Biochemist: The target is dephospho-CoA kinase from Pseudonocardiaceae.

Target sequence: MSTLGAVLKIAVLDAEVDLGKDFHVVPELGGPLALVLAAHPPADPRVVDLVLAGTDLDQLKRTRLEPFAQNVANRRFAVSTGSPELAEWDPSWSITAERLLNRLRSALPGWPGLRWDHIGSTSVPGLAAKPIIDLQLGVPCLDQLDGLDEALLAVGFTDVALLAPDSPGVLRDAQRGATGPDARWDKRLFASADPGQRAILHVRQIDSPWWRYTTRFRDLLRADPVVRHDYEQAKRQLTDGRSYDAYTVAKTAFFDTIQARLDEPVS

Starting minibinder sequence: SERVDRELRAIKKDQGLSDEQYEDFVILFNAFAKSLDVEKMSDEELEDLAMAILWMYLSDNGDSNGDHSFLYQ

Here is the predicted structure of the unmutated complex.
């Protein structure tokens, strides 16, 4: 048994590499995998997390693979040193989300009635976003999740509630209306243990309020390029400051511009 | 409209928005509402739109519910 408590299964395609005692290396795809490495670029980029050609393997092991294994062993999610910056939309976000969703599905064979979605800003082609992948698993009933934690751990996702149970959005979504018990606002939250992959999985009951909010907003932004452009410009102005004074001026200018458009006659 | 204003204020209270956050939220909502006929939306549709706009605003600023702040030191 490795010192990690759980053995990370990693596929390494068309190469033989020594990843050490903390990994179970397999030569081909199949079953739940935490990561897929390949010697050369694949025909389908949705299958492979990293290409080894041109990669410093010792550096990869030290900076990504070993910390990933440590996080899984300690049931921790990956934490970065510093906030991400807004980036232009990158088609790799959609490719990565699809790869992760397929991997997550493979961890839950035979679970009925699941809905899988790429959500958030990275799910909207053409929309600038911080490069953090938000995924959503819709379930018929949150009471029927026995075995979910271990299944998701096998593909490198850890339960955020183990370290941050009181953080907003971890065990409950922000509730609207009366504050008494209401299971429609319950949720689970998982995050990637891989320091090379910033991804969050939201687990919600299908048709619950926040399941609806996230999917409908995504669909709106995908469908309306004018709204998408205006939203992107607002985000850039609100985050594009080098100092407090520059931030304040940019924010004021944006809202003055929006207010002028709102005052324009219709037709 | 009065119905929309009432809903946005309820969201401010429910989500604990600062006055500054609320002002930003209202402006963003109104920009979205110019291209949509929000008065023809059901109450559920209006809530869904408003909360989605707020979530996207807050998550990118790292300030509250549904944000990614726990991922960073």

Structural biologist: All the structures and binding effects we discuss are computed, not measured in a laboratory.

Biochemist: The first candidate is Asp67Gly, at a binder loop residue with no steady target contact. What happens?

Structural biologist: It is strongly favored by the calculation and becomes the incumbent. Gly67 only grazes target Ile200, but the pose shifts: binder Trp55 gains target Ile119 and binder Leu36 gains target Val227, while a few other contacts go. Shedding the charged side chain may let the binder settle differently.

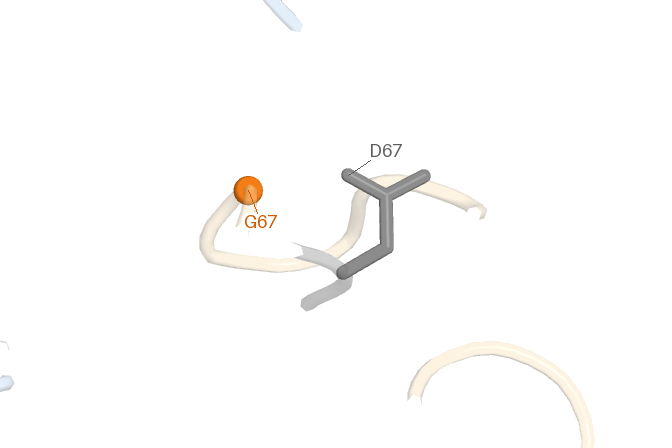
Asp67Gly, with the old binder laid onto the new pose; close-ups show old side chains in gray, new ones in orange and target residues, where drawn, in blue. Only one of the repeated predictions is pictured each time, with dashes for its possible hydrogen bonds; the description keeps to bonds found in a majority of the models.

Biochemist: What about Ala52Gly, Gly67Ser and His68Asn together? Besides Gly67's light touch, Ala52 in helix 3 rests against target Tyr213 and Phe217, and loop residue His68 meets target Ile132 and hydrogen-bonds to Asp134.

Structural biologist: The calculation favors this candidate, so all three edits carry forward. Gly52 and Asn68 only brush the target, and Ser67 has no steady partner, so their contacts don't explain the gain. Elsewhere, binder Met56 reaches target Leu221 and binder Asp60 hydrogen-bonds to target Ser121. No single edit can take the credit.

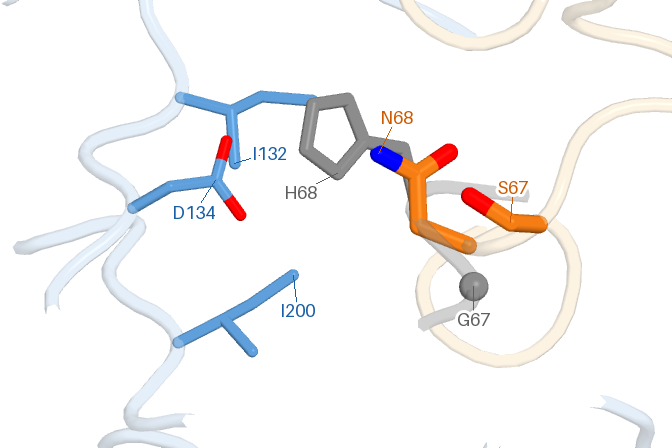
His68Asn and Gly67Ser, with target Ile132, Asp134 and Ile200.

Biochemist: How does Leu71Met fare? This loop leucine touches target Phe77 and Ile200, and its backbone hydrogen-bonds to that of target Ser80.

Structural biologist: About level, and the incumbent stays. Methionine keeps the backbone bond and target Ile200, trading Phe77 for Arg198. Either hydrophobic side chain seems adequate, perhaps because part of the job falls to the backbone.

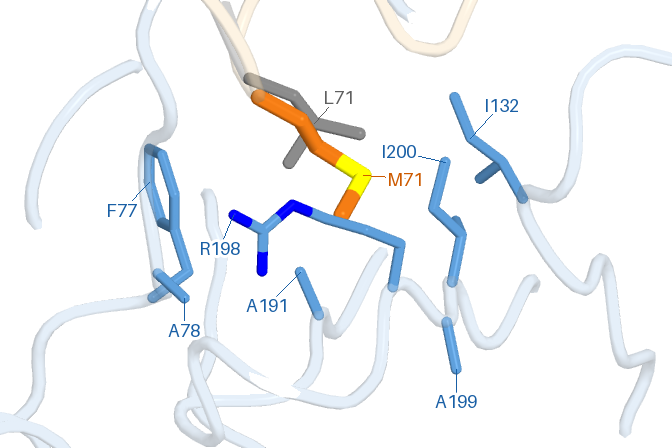
Leu71Met, with target Phe77, Arg198 and Ile200 among its neighbors.

Biochemist: And Asp24Asn, where the aspartate in helix 2 lies against target Leu238?

Structural biologist: The calculation has no real preference, so Asp24 remains. The similarly shaped asparagine meets the same leucine, which suggests that the charge contributes little here.

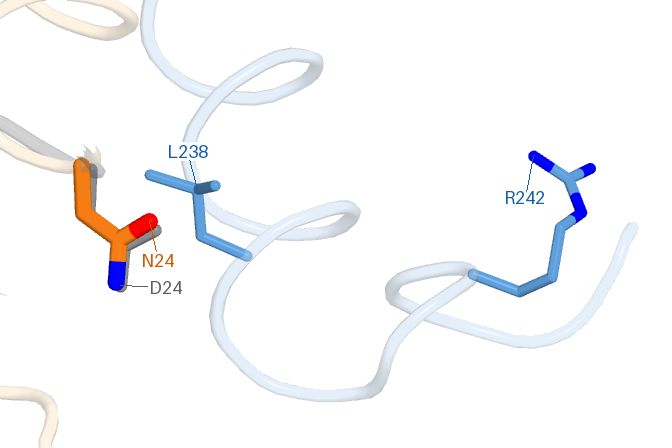
Asp24Asn, with target Leu238 and Arg242.

Biochemist: Next is Glu23Ile with Phe32Asp and Ile53Lys. In helix 2, Glu23 has no steady partner, while Phe32 sits among target Phe217, Leu220, Leu221, Val227 and Tyr231. Ile53, in helix 3, also touches target Phe217.

Structural biologist: That candidate is heavily disfavored by the calculation and is dropped. Its placement is too uncertain to read contacts from. Burying charges in the hydrophobic patch around target Phe217 is the likely problem, since they must give up their water, but the edits aren't separated.

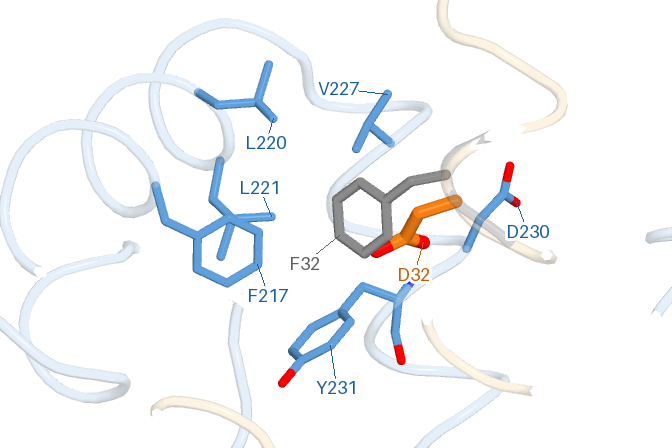
Phe32Asp, laid onto the earlier design's pose, with target Phe217, Leu220, Leu221, Val227 and Tyr231.

Biochemist: What does Trp55Tyr do? From helix 3, the tryptophan contacts target Ile119, Gly120, Asp134, Trp210 and Thr214.

Structural biologist: It makes little difference, and the incumbent keeps Trp55. Tyrosine retains target Gly120, Trp210 and Thr214 but loses Ile119 and Asp134. A smaller aromatic ring apparently covers enough of this site.

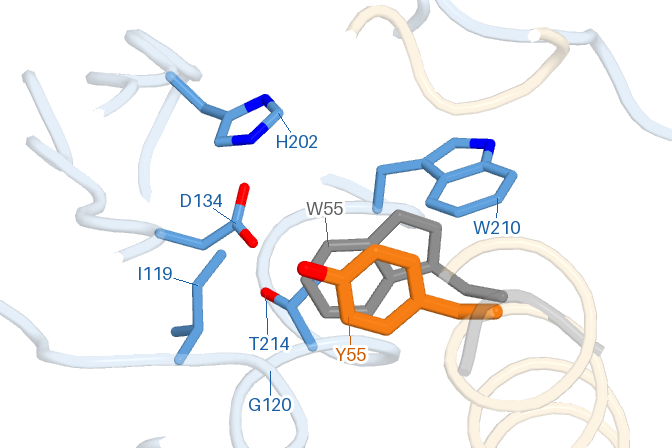
Trp55Tyr, with target Ile119, Gly120, Asp134, Trp210 and Thr214.

Biochemist: And Ile27Tyr? That helix 2 isoleucine leans on target Leu238 and Phe254.

Structural biologist: The calculation rates them about equally, so Ile27 stays. Tyrosine contacts target Ala234, Leu238 and Lys251 and hydrogen-bonds to Gln237. The new bond may simply replace bonds to water, for little net benefit.

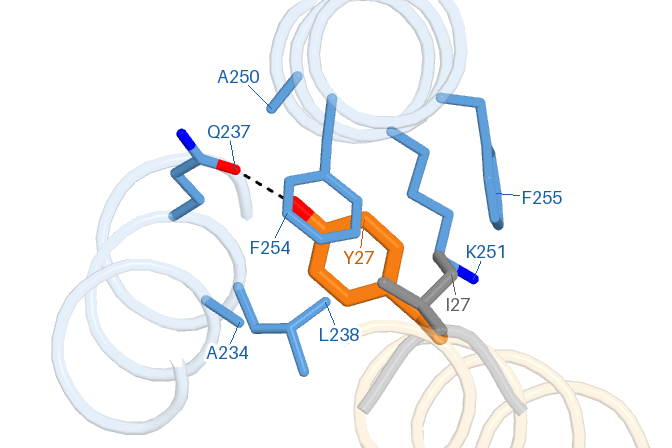
Ile27Tyr, with target Ala234, Gln237, Leu238, Lys251 and Phe254.

Biochemist: Suppose Trp55Tyr, at that same site by target Trp210, comes with Gln15Leu. Gln15, in helix 1, hydrogen-bonds to the backbone of target Gln175.

Structural biologist: The pair is neither favored nor disfavored, and isn't kept. Leucine gives up the hydrogen bond and rests against target Ala174, while Tyr55 sits as before. The glutamine's bond looks replaceable.

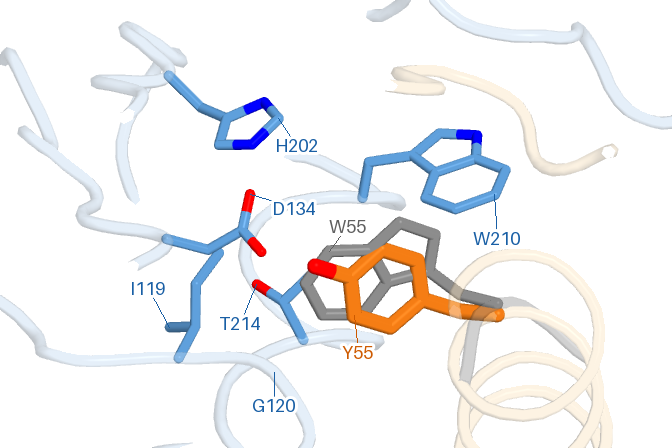
Trp55Tyr in the paired candidate, with target Gly120, Trp210 and Thr214 among its neighbors.

Biochemist: What about Glu47Tyr? This helix 3 glutamate forms a salt bridge with target Arg176, and both touches and hydrogen-bonds to target Tyr213.

Structural biologist: The calculation strongly disfavors it, so Glu47 stays. Tyrosine still touches both partners but makes neither polar interaction. Binder Ile11 and Asp14 also lose target Arg176, including the aspartate's salt bridge. I infer that an acid at position 47 holds that arginine where helix 1 can reach it.

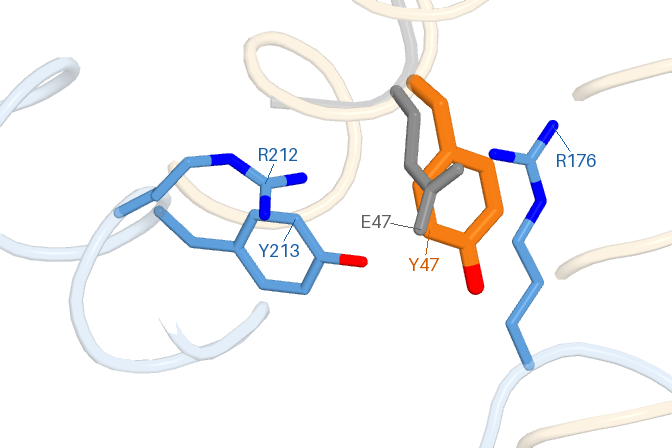
Glu47Tyr, with target Arg176, Arg212 and Tyr213.

Biochemist: Now Phe32Val with Asn68His. Phe32 occupies the hydrophobic patch around target Phe217, and Asn68 just skims target Ile132 and Ile200.

Structural biologist: This pair is favored by the calculation and becomes the incumbent. Valine keeps target Phe217, Val227 and Tyr231, letting go of Leu220 and Leu221. The restored histidine nestles against target Ile132 and Ile200 and hydrogen-bonds to Asp134 again. Binder Lys34 also gains a salt bridge with target Asp230. The histidine may anchor the loop, or the smaller valine may help helix 2 settle; their shares can't be separated.

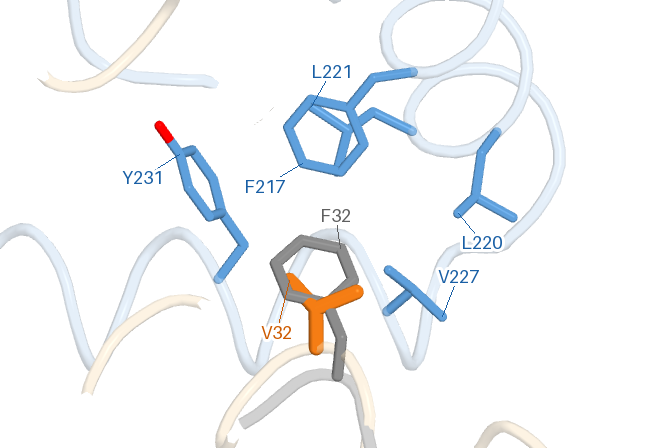
Phe32Val, with target Phe217, Leu220, Leu221, Val227 and Tyr231.

Biochemist: In this incumbent, binder Ile27 touches target Leu238. How does Ile27Glu compare?

Structural biologist: Essentially a tie, so the edit is left behind. Glutamate makes only glancing contact with target Gln237 and Leu238. Since tyrosine is tolerated too, this position probably lies at a permissive edge of the interface.

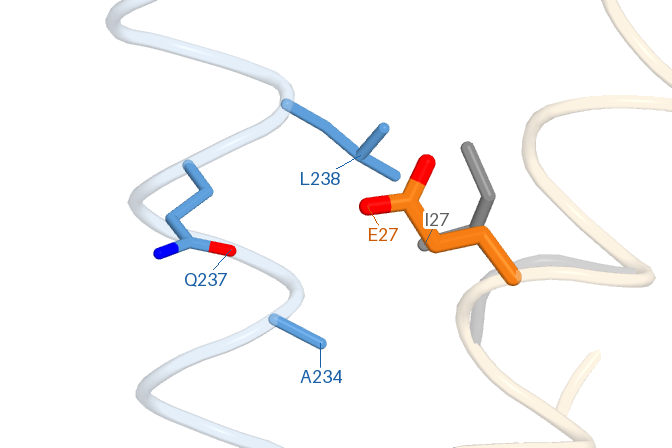
Ile27Glu, with target Ala234, Gln237 and Leu238.

Biochemist: And Leu28Met with Glu47Asp? Leu28, in helix 2, lies against target Tyr231, Ala234, Lys235 and Leu238, while Glu47 holds target Arg176 and Tyr213.

Structural biologist: The calculation is indifferent, and the incumbent stands. Methionine meets the same partners, and aspartate preserves both the salt bridge and the hydrogen bond. Set beside Glu47Tyr, this suggests that the acidic group matters more than its exact reach.

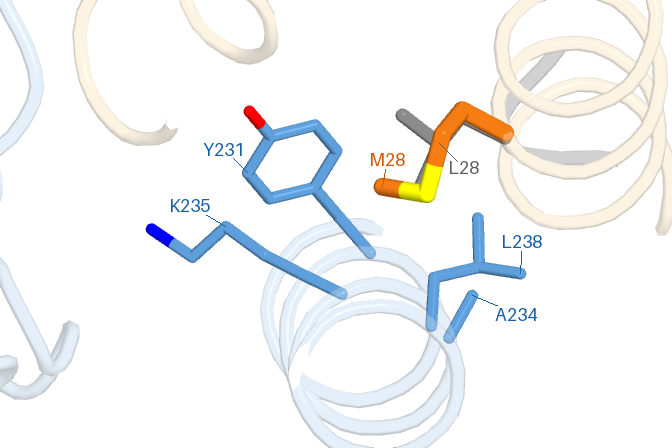
Leu28Met, with target Tyr231, Ala234, Lys235 and Leu238.

Biochemist: Take Glu7Asp, Glu23Ser and Glu44Asp. Glu7 in helix 1 pairs with target Arg176, Glu23 has no steady contact, and Glu44 in helix 3 touches target Arg212 and forms a salt bridge with Arg216.

Structural biologist: There is no appreciable change, and none carries forward. Neither shorter acid keeps a steady contact, and Ser23 only brushes target Lys251 and Phe255. The lost salt bridges may be dispensable because other binder acids engage the same arginines.

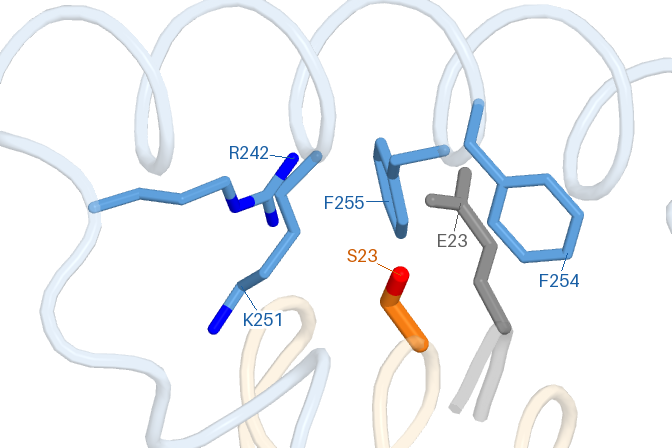
Glu23Ser, with target Arg242, Lys251, Phe254 and Phe255.

Biochemist: What of Trp55Tyr, His68Asp and Gln73Arg? Trp55 sits by target Trp210, and His68 meets target Ile132, Asp134 and Ile200. Gln73, at the binder's tip, touches target Val79 and makes backbone bonds with Ser80 and Gly82.

Structural biologist: They come out about even with the incumbent, which stays. Tyr55 again covers less of its site, Asp68 keeps only target Ile132, and Arg73 retains target Val79 and the Ser80 bond. So the histidine's hydrogen bond seems inessential, at least in this combination.

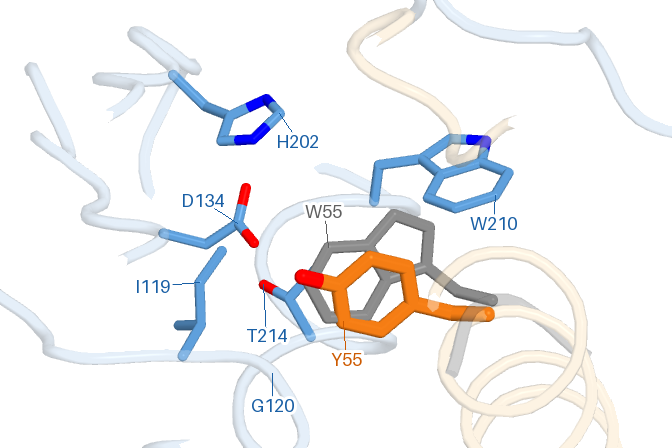
Trp55Tyr in the three-edit candidate, with target Gly120, Asp134, Trp210 and Thr214.

Biochemist: And Asn65Trp, where the loop asparagine only grazes target Pro168?

Structural biologist: The calculation favors neither, so Asn65 remains. Tryptophan spreads across target Val160, Ala164, the stretch from Ser167 to Val170, Phe254 and Ile258, and hydrogen-bonds to the Pro168 backbone. Meanwhile, binder Leu71 loses target Phe77, and binder Gln73 loses its bond to target Gly82. Those losses may offset the added surface, though the contacts don't settle it.

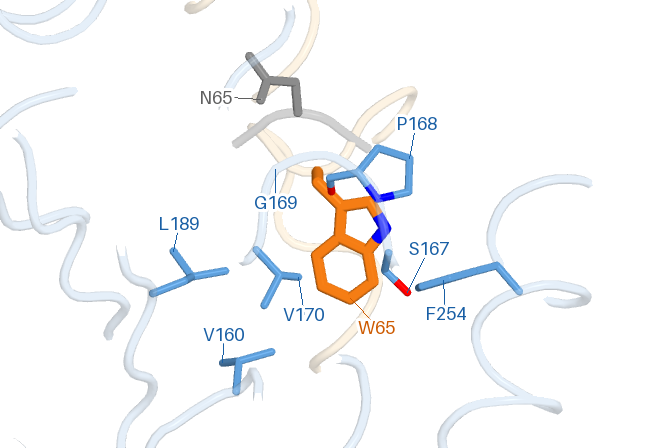
Asn65Trp, with target Val160, Ser167, Pro168, Val170 and Phe254.

Biochemist: Which design comes out best overall?

Structural biologist: The incumbent that follows Phe32Val with Asn68His. The calculation strongly favors it over the start, from which it differs by Phe32Val, Ala52Gly and Asp67Ser, and its interface is confidently predicted.

Final sequence: SERVDRELRAIKKDQGLSDEQYEDFVILFNAVAKSLDVEKMSDEELEDLAMGILWMYLSDNGDSNGSHSFLYQ

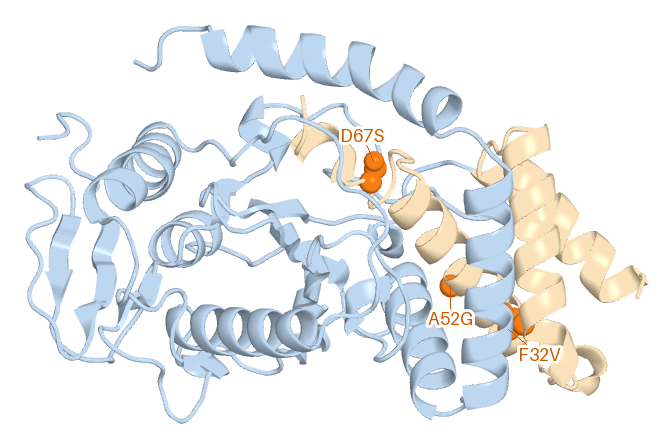
The final complex, with the target pale blue, the binder pale orange and side chains that differ from the start as orange spheres.

Biochemist: So what does this target want from a binder?

Structural biologist: The predictions favor an acid at binder position 47, facing target Arg176 and Tyr213. Binder Asp14 shares that arginine, and binder Asp48 pairs with target Arg212 and Arg216. They also favor hydrophobic side chains at binder positions 32, 53 and 56 around target Phe217, with valine sufficient at 32. Either tryptophan or tyrosine serves at 55, and leucine or methionine at 28 and 71.

In the modelled tail, binder Phe70 and Tyr72 supply aromatic packing, while the backbone pairs with target Ser80 and Gly82. The favored candidates have a small, uncharged residue at binder position 67.

The predictions argue against aspartate there, against tyrosine in place of the acid at 47, and probably against charges at 32 and 53. Larger aromatics at 27 or 65 add contacts without improving predicted binding.